# Side-chain substitutions in a minibinder against a YtoQ family protein

A tryptophan, followed one helical turn later by a phenylalanine, marked the site studied on this target, a YtoQ family protein from Alphaproteobacteria (the sequence may represent a single domain). The binder was a 67-residue minibinder that presented two helices to the site. All structures were predicted, and the effect of each substitution was judged from the modelled interface rather than measured.

Target sequence: MVTNNNINIFLSGEIHTEWRIDIIKESKNHDLPINFFSPETNHSNSDDCGVSILGPEENKFWHDYKGASINAIKNNIQIKKSDIIIIKFGDKYKQWNAAFDAGYAIGNNKIIITLHNKELDHALKEIDASAKAVCRSNHEVIKTLKYITTGKL

Starting binder sequence: QQNKEENEAQFAKGLRAMRAAMKKMFEEQGEGDDEEEEEFIEAMMKQFLRLFAQDELEEEEELEEEQ

This is the structural model for those sequences.
Amino acid sequence: MVTNNNINIFLSGEIHTEWRIDIIKESKNHDLPINFFSPETNHSNSDDCGVSILGPEENKFWHDYKGASINAIKNNIQIKKSDIIIIKFGDKYKQWNAAFDAGYAIGNNKIIITLHNKELDHALKEIDASAKAVCRSNHEVIKTLKYITTGKL
Amino acid sequence: QQNKEENEAQFAKGLRAMRAAMKKMFEEQGEGDDEEEEEFIEAMMKQFLRLFAQDELEEEEELEEEQ
């Protein structure tokens, strides 16, 4: 009997909505054998972690760069440990970390699944070309994960 | 080595995909000054390349320790 078949999934991308909580909750409701990992979701901590750790910056560009650099290191470790990377691209501002994580996951030959509305199809064409699925909702993500882990539709 | 060439090709594919998406999202979301956007994308690409170089170095060190 095979006993530990949990799949490690990193939930990357958009941090302005509760989409990760919804995915994790629904996965638990379906008793899916998945361990979820996620980046820092506190928006203030994500944007300011660079200056909190590495010191202040007067220039907005370098402030954002420090935060992106620290978050990229943390996310790299999780991406390498994960079997599947799910990246949500939101409709708003500051999808840089999502694009970075997607590129890094592609570069490490990881399985990726993207989650975004159709308005982003053109912008995300190259990323989606490397994705195993392009989902439009949390519901579609859960159906995909259920099939992958259990064989049930 | 073939594995190194395949890894470098896959990494470049990821880098190009990241860059293409960042450029298009800047344009479509109407975000800010074009020069600031290009500088930000360039900095993110440099960080991406730096992390790839670190990963290769760590892999070489681990292999040497295991011999």
């Amino acid at each position: 009997m095979v006993t530990n078949n949990n799949i490690n999934i990193f939930l990357s991308g958009e941090i302005h909505t509760e989409w990760r909580i919804d995915i994790i909750k629904e996965s638990k409701n379906h008793d899916l054998p998945i361990n979820f990992f996620s980046p820092e979701t506190n928006h203030s901590n994500s944007d300011d972690c660079g200056v909190s750790i590495l010191g202040p910056e007067e220039n907005k560009f370098w402030h954002d760069y420090k935060g992106a650099s620290i978050n990229a290191i943390k996310n790299n470790i999780q991406i390498k440990k994960s079997d599947i990377i799910i990246i949500k691209f939101g409709d708003k501002y500051k999808q840089w970390n999502a694009a970075f994580d997607a590129g890094y996951a592609i570069g490490n030959n990881k399985i990726i699944i993207t989650l975004h509305n159709k308005e982003l199809d053109h912008a995300l064409k190259e990323i989606d070309a490397s994705a195993k699925a392009v989902c439009r909702s949390n519901h579609e993500v859960i159906k995909t994960l259920k099939y992958i882990t259990t064989g049930k539709l | 080595q073939q594995n190194k060439e395949e890894n470098e090709a896959q990494f470049a594919k990821g880098l190009r995909a990241m860059r293409a998406a960042m450029k298009k999202m800047f344009e479509e979301q109407g975000e800010g000054d074009d020069e600031e956007e290009e500088e930000f994308i360039e900095a993110m690409m440099k960080q991406f390349l730096r992390l790839f170089a670190q990963d290769e170095l760590e892999e070489e060190e681990e292999l040497e320790e295991e011999q």

In the starting model, binder Met18, Met22, Met25, Phe26, Phe40, Met44, Phe48 and Leu51 gathered around target Trp96 and Phe100. Toward the edges, binder Lys24 formed a salt bridge with target Glu126, Asp55 formed one with target Lys80, and Gln10 hydrogen-bonded to the backbone of target Ile106. Each trial altered the current lead, initially this design, and was compared with it. All substitutions were in the binder.

## Trial 1: Ala20Asn + Lys24Arg

Ala20Asn + Lys24Arg strengthened the modelled interaction, and the variant became the current lead. Binder Ala20 had only rested against target Glu126, whereas Asn20 hydrogen-bonded to it. One turn along the first helix, Arg24 retained the lysine's salt bridge to Glu126 and its packing on target His122 and Ala123, and added packing on Lys125 despite their like charges. Binder Glu58 also gained a salt bridge to target Lys80. Pairing the Glu126 carboxylate with both an amide and a guanidinium plausibly helped, although the two substitutions were not separated.

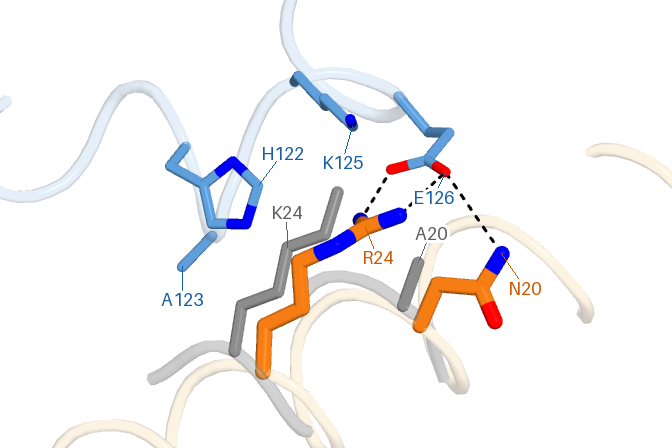
Ala20Asn and Lys24Arg beside target His122, Ala123, Lys125 and Glu126, with old side chains in gray, new ones in orange and target residues in blue. Dashes in these pictures mark polar contacts in a single prediction; only those that persist from model to model count as bonds in the text.

## Trial 2: Glu28Lys + Phe48Arg

Glu28Lys + Phe48Arg was predicted to destabilize the complex severely and was discarded. Binder Phe48, on the second helix, had lain against target Phe100, Gly103 and Tyr104. Arg48 instead contacted Ala72, Trp96 and Phe100, with a hydrogen bond to Asn97 and a salt bridge to Asp101. Binder Met25 and Phe40 lost target Trp96, and Met44 lost Phe100, while position 28 stayed marginal. The new polar bonds apparently could not compensate for disrupted hydrophobic packing.

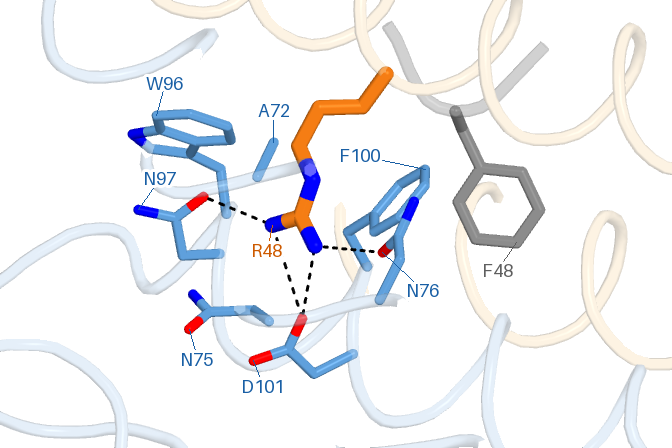
Phe48Arg near target Trp96, Asn97, Phe100 and Asp101, with the old binder overlaid on the new pose.

## Trial 3: Phe26Met + Glu31Met

With Phe26Met + Glu31Met, the ranking was essentially unchanged, and the current lead was retained. Binder Met26 kept the phenylalanine's contact with target Trp96 but not with Phe61. In the binder's loop, Glu31 had only grazed the target, whereas Met31 packed on Phe61, Lys94 and Trp96. Nonpolar contact gained at one position may have offset that lost at the other.

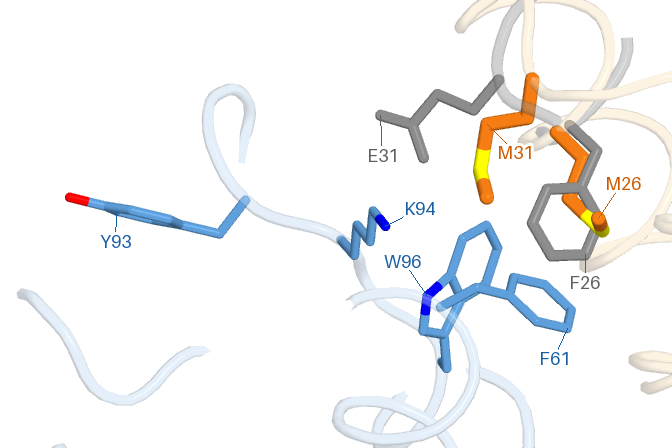
Phe26Met and Glu31Met with target Phe61, Tyr93, Lys94 and Trp96.

## Trial 4: Lys13Pro + Glu28Asp

The variant carrying Lys13Pro + Glu28Asp ranked far lower and was dropped. Binder Lys13 had packed on target Ile106, which Pro13 scarcely reached. Nearby, binder Gln10 lost both its hydrogen bond to the Ile106 backbone and its contact with target Gly107. Proline lacks the backbone amide hydrogen that a helix requires, so distortion of the first helix was a likely cause. Asp28, like the glutamate, was peripheral, but its contribution could not be excluded.

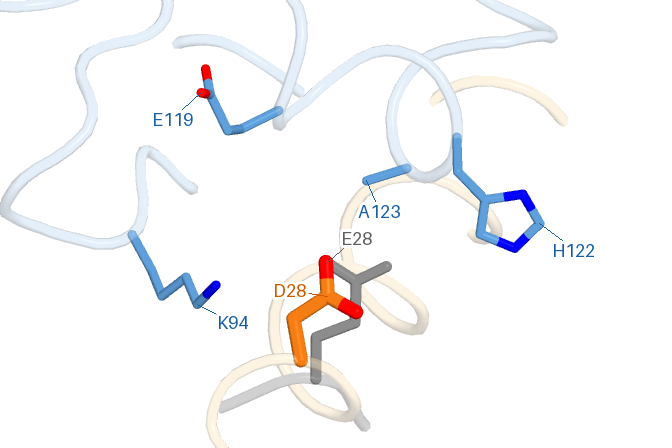
Glu28Asp near target Glu119, His122 and Ala123.

## Trial 5: Ala43Gly + Gln47Val

Ala43Gly + Gln47Val left the modelled interaction about as strong as before and was not adopted. Removing the methyl group of binder Ala43 abolished its contact with target Tyr65. Val47, a turn further along the second helix, picked up Tyr65 while keeping the glutamine's contact with target Phe100. The tyrosine thus changed partners, which may explain the even result.

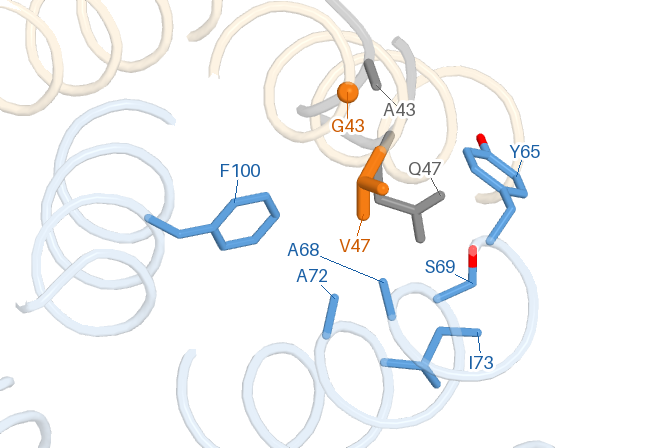
Ala43Gly and Gln47Val with target Tyr65, Ser69, Ile73 and Phe100.

## Trial 6: Gln1Ser + Asn7Phe

Gln1Ser + Asn7Phe ranked higher, and both substitutions were carried forward. Neither position, at the binder's N-terminus and early in its first helix, contacted the target consistently before or after. Elsewhere, binder Phe40 lost its contact with target Phe61. The contacts therefore did not explain the gain.

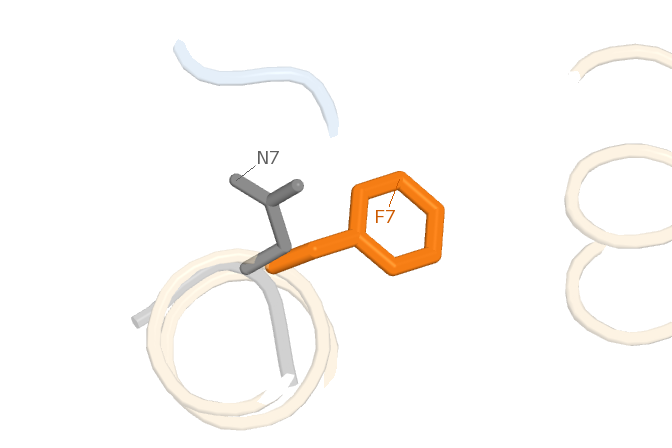
Asn7Phe, with no target residue near enough to be drawn.

## Trial 7: Gln47His + Glu58Gln

No appreciable change in predicted stability followed Gln47His + Glu58Gln, so the current lead stood. Binder His47 remained on target Phe100 and also reached Ile73. At position 58 of the second helix, a hydrogen bond replaced the salt bridge to target Lys80. A neutral partner for that lysine seemed adequate here, perhaps because binder Asp55 still supplied a negative charge.

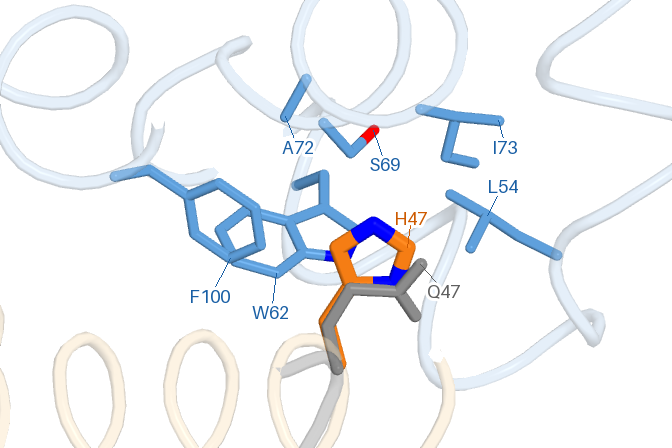
Gln47His near target Ser69, Ile73 and Phe100, with the old binder overlaid on the new pose.

## Trial 8: Met18Phe + Met25Glu

The modelled interaction became much weaker with Met18Phe + Met25Glu, and the pair was rejected. Binder Phe18 contacted target Ala99 and Phe100, as the methionine had. Glu25 left target Trp96 for Gln95, hydrogen-bonding to its backbone, and binder Met22 lost target Phe100. A carboxylate was probably a poor replacement for nonpolar contact with the indole ring, though the rigid ring at position 18 may also have crowded its neighbours.

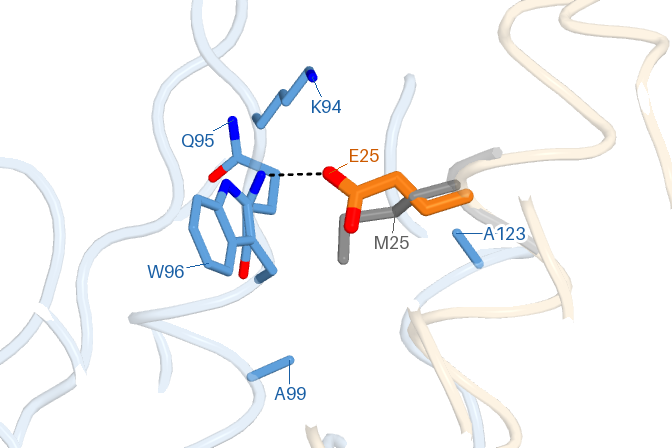
Met25Glu with target Gln95, Trp96, Ala99 and Ala123.

## Trial 9: Glu28Ser + Leu51Tyr

Glu28Ser + Leu51Tyr ranked lower and was set aside. Binder Leu51 had fitted against target Asn76, Phe100 and Tyr104; the larger Tyr51 gained Ile73 but gave up Tyr104. Ser28 lost even the glancing contacts that the glutamate had made with target Glu119, His122 and Ala123. Leucine may have suited the space between the two target rings better. However, every variant at position 28 also ranked lower, leaving the cause uncertain.

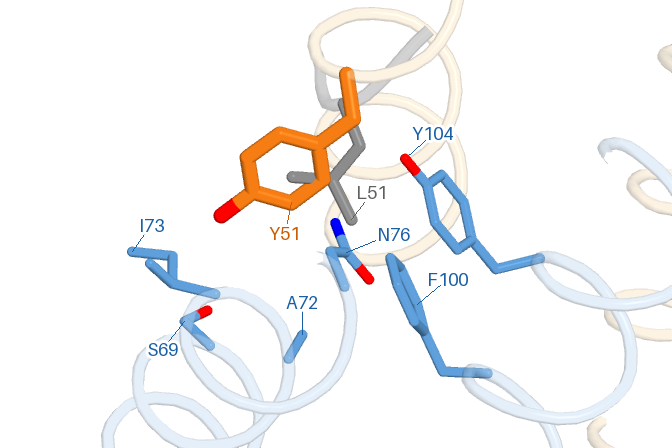
Leu51Tyr among target Ile73, Asn76, Phe100 and Tyr104.

## Trial 10: Arg24Lys + Gln47Asn

Arg24Lys + Gln47Asn was predicted to destabilize the complex, and the current lead was kept. Binder Lys24 still packed on target His122 and Ala123 but lost the arginine's contact with Lys125 and its salt bridge to Glu126. Asn47 stayed on target Phe100. The missing salt bridge was the likelier explanation. Lysine had formed it in the starting design, so arginine, with its broader charged group, perhaps just held it more reliably.

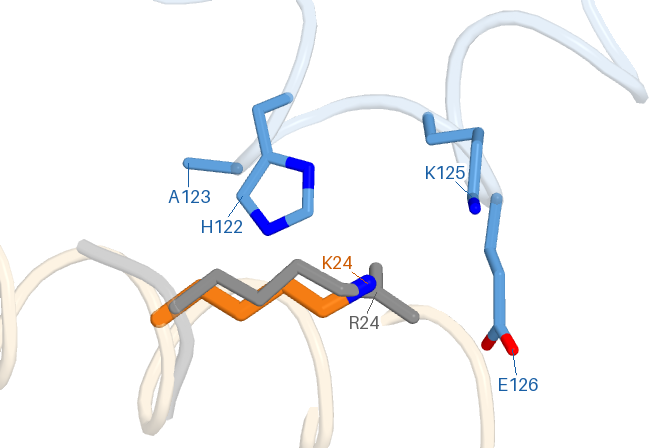
Arg24Lys beside target His122, Ala123, Lys125 and Glu126.

## Trial 11: Met22Glu + Met25Trp

Met22Glu + Met25Trp ranked far below the current lead and was abandoned. The variant could not be placed on the target with confidence, so its contacts could not be read. Previously, binder Met22 had covered target Trp96, Ala99 and Phe100, and Met25 had also lain on Trp96. Either a charge within this nonpolar cluster or a bulky indole beside it could have prevented close packing.

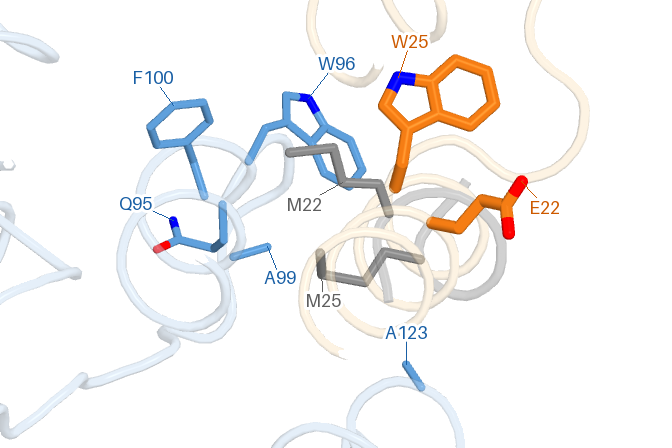
Met22Glu and Met25Trp near target Trp96, Ala99 and Phe100, with the variant overlaid on the earlier design's pose.

## Trial 12: Met22Leu + Asp34Pro

Met22Leu + Asp34Pro was predicted to stabilize the complex and gave the next current lead. Binder Leu22 kept target Trp96 and Ala99 but no longer touched Phe100, while binder Met44 gained a contact with Trp96. Position 34, at the start of the second helix, had no persistent target contact as either residue. Leucine offers nonpolar surface with less flexibility than methionine, and proline is well accommodated in a helix's first turn. Either property could have contributed.

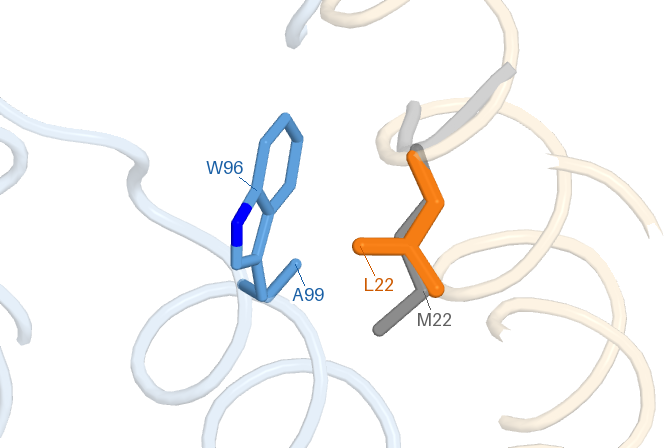
Met22Leu against target Trp96 and Ala99, with the old binder overlaid on the new pose.

## Trial 13: Gln2Glu + Met25Leu

Gln2Glu + Met25Leu ranked level with the current lead and was not retained. Binder position 2 remained clear of the interface. Met25 had packed on target Gln95 and Trp96, and Leu25 kept Gln95 while exchanging Trp96 for Ala123. An aliphatic side chain of similar size thus appeared acceptable even without touching the tryptophan.

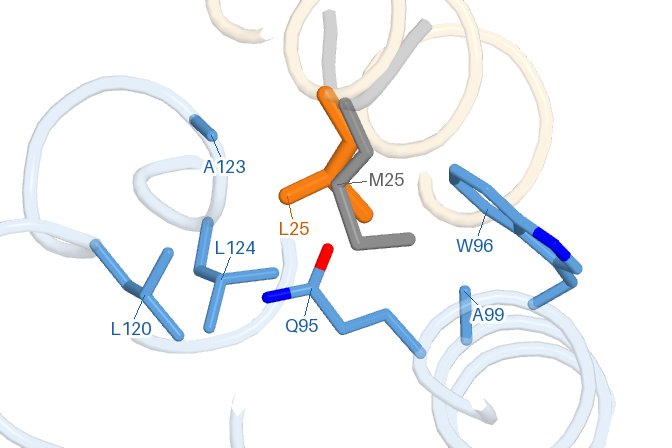
Met25Leu with target Gln95, Trp96 and Ala123.

## Trial 14: Met25Leu + Phe26Val

Combining Met25Leu + Phe26Val weakened the modelled interaction, and the variant was dropped. Binder Leu25 now contacted only target Ala123, while Val26 still touched Trp96. Because Met25Leu had been tolerated in Trial 13, suspicion fell on the valine. Its short, β-branched side chain would cover less of the indole than phenylalanine or methionine, and it is less favorable in a helix.

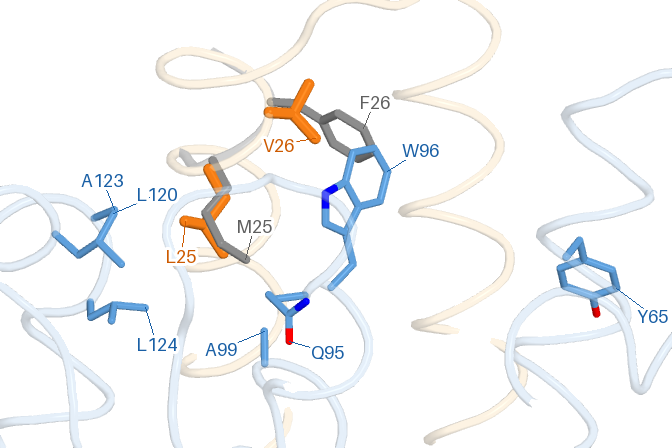
Met25Leu and Phe26Val near target Gln95, Trp96 and Ala123.

## Trial 15: Met25Leu + Glu59Leu

Predicted stability held steady with Met25Leu + Glu59Leu, and neither substitution was kept. Binder Leu25 again traded target Trp96 for Ala123 while keeping Gln95. Position 59, late in the second helix, did not engage the target as either residue. A new hydrogen bond between binder Gln29 and target Gln95 brought no evident benefit.

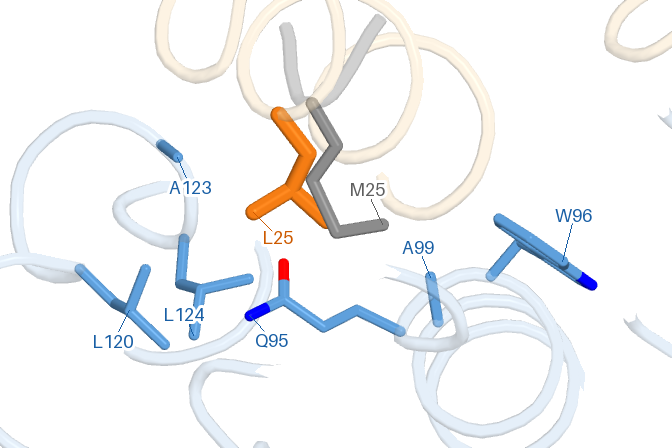
Met25Leu among target Gln95, Trp96, Ala123 and Leu124.

## Trial 16: Met25Leu + Gln47Lys

Met25Leu + Gln47Lys made little difference to the ranking, leaving the current lead in place. Binder Leu25 once more lay on target Gln95 and Ala123. Lys47 preserved the glutamine's contact with target Phe100, added Ser69 and Ile73, and hydrogen-bonded to the Ser69 backbone. The cost of ordering a long, charged side chain may have cancelled these additions.

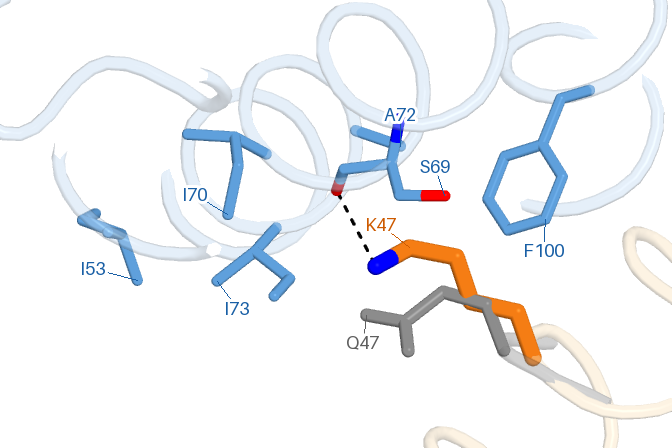
Gln47Lys with target Ser69, Ile73 and Phe100.

## Trial 17: Lys13Val + Met25His

A weaker modelled interaction resulted from Lys13Val + Met25His, which was not carried forward. Binder Val13 maintained the contact with target Ile106, and His25 kept Trp96 but lost Gln95. The contacts changed too little to identify a cause. A polar ring may have suited position 25 less well than an aliphatic chain, or valine may have been unfavorable within the first helix.

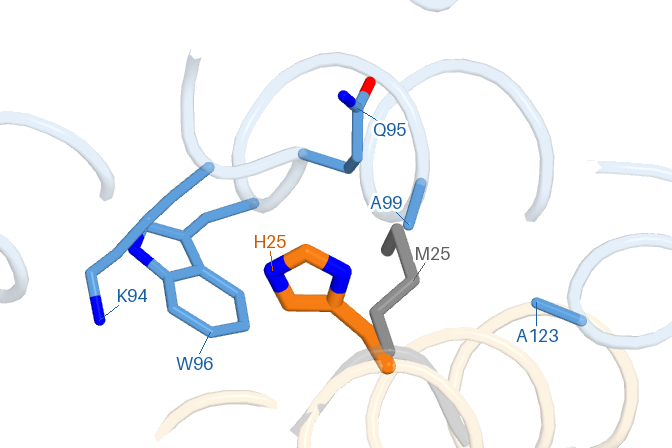
Met25His near target Gln95, Trp96 and Ala123.

## Trial 18: Met18Thr + Ala21His

Met18Thr + Ala21His lowered the ranking sharply and was rejected. No reliable binding pose emerged. In the current lead, binder Met18 packed on target Ala99 and Phe100, while Ala21 lightly brushed Ala99, Ala123, Leu124 and Ile127. Threonine would withdraw nonpolar surface, and histidine might not fit the space facing Ala21, but the two effects could not be distinguished.

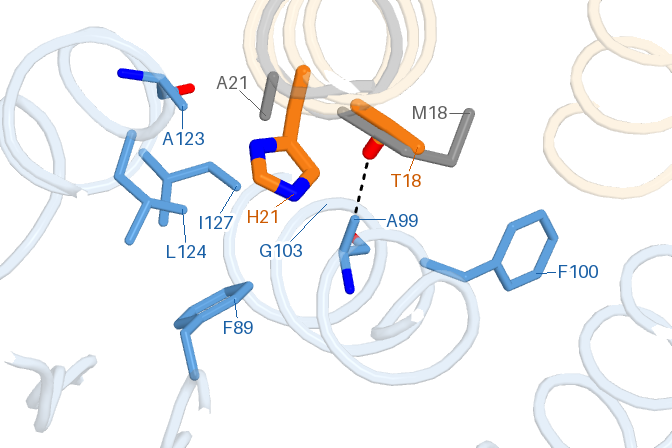
Met18Thr and Ala21His with target Ala99, Phe100, Ala123, Leu124 and Ile127.

## Trial 19: Phe11Gln + Gln47Lys

The modelled interaction was neither stronger nor weaker with Phe11Gln + Gln47Lys, and the current lead remained. Binder Phe11, on the first helix, had packed on target Tyr104 and Gly107, whereas Gln11 only skimmed Gly107. Lys47 contacted target Ile73 and Phe100. Binder Met25 shifted from target Trp96 to Phe89 and Leu124, and Glu58 lost its salt bridge to target Lys80. Neither that bridge nor the Phe11 ring appeared essential in this combination.

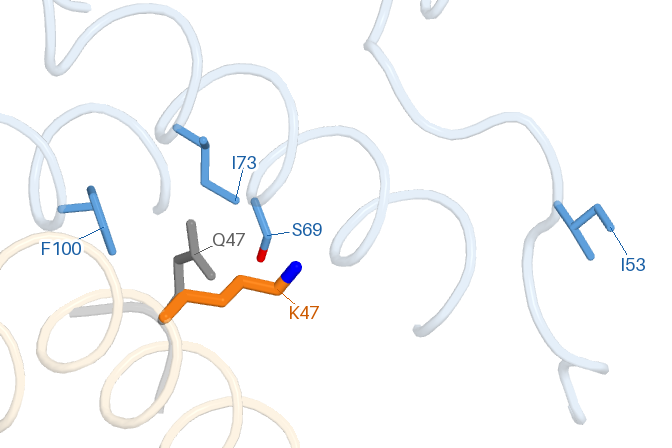
Gln47Lys beside target Ile53, Ser69, Ile73 and Phe100.

## The resulting design

The best design overall came from Trial 12 and carried Gln1Ser + Asn7Phe + Ala20Asn + Met22Leu + Lys24Arg + Asp34Pro. It ranked far higher than the starting design, and its interface was predicted with confidence.

Final binder sequence: SQNKEEFEAQFAKGLRAMRNALKRMFEEQGEGDPEEEEEFIEAMMKQFLRLFAQDELEEEEELEEEQ

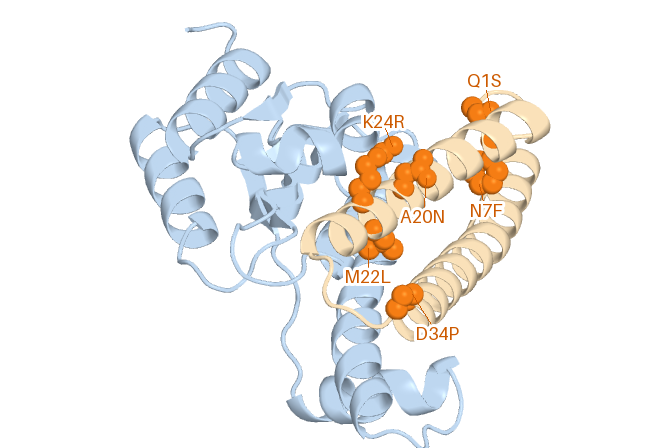
The whole final complex, with the target in pale blue, the binder in pale orange and side chains that differ from the start as orange spheres.

## What the predictions favored at this site

The predictions favored nonpolar coverage of target Trp96, Ala99, Phe100 and Tyr104. On the binder's first helix, this meant methionine at 18, leucine at 22, methionine or leucine at 25 and a large hydrophobic residue at 26, with a small residue retained at 21. On the second helix, Phe48 and Leu51 lay across target Phe100 and Tyr104, supported around Trp96 by binder Phe40 and Met44, which were never varied.

Polar side chains were favored at the rim. Binder Asn20 and Arg24 together engaged target Glu126, while the unvaried Gln10 and Asp55 bonded to the target's Ile106 backbone and to Lys80 and Tyr104, respectively. Binder position 47 accepted valine, histidine or lysine without a net gain.

Because substitutions came in pairs, the warnings were inferences. The largest predicted losses accompanied a charge at binder position 22, 25 or 48, proline in the middle of the first helix, replacement of Met18, or added bulk at 21 or 25. New hydrogen bonds and salt bridges did not rescue variants that had lost hydrophobic packing around the target's tryptophan and phenylalanine.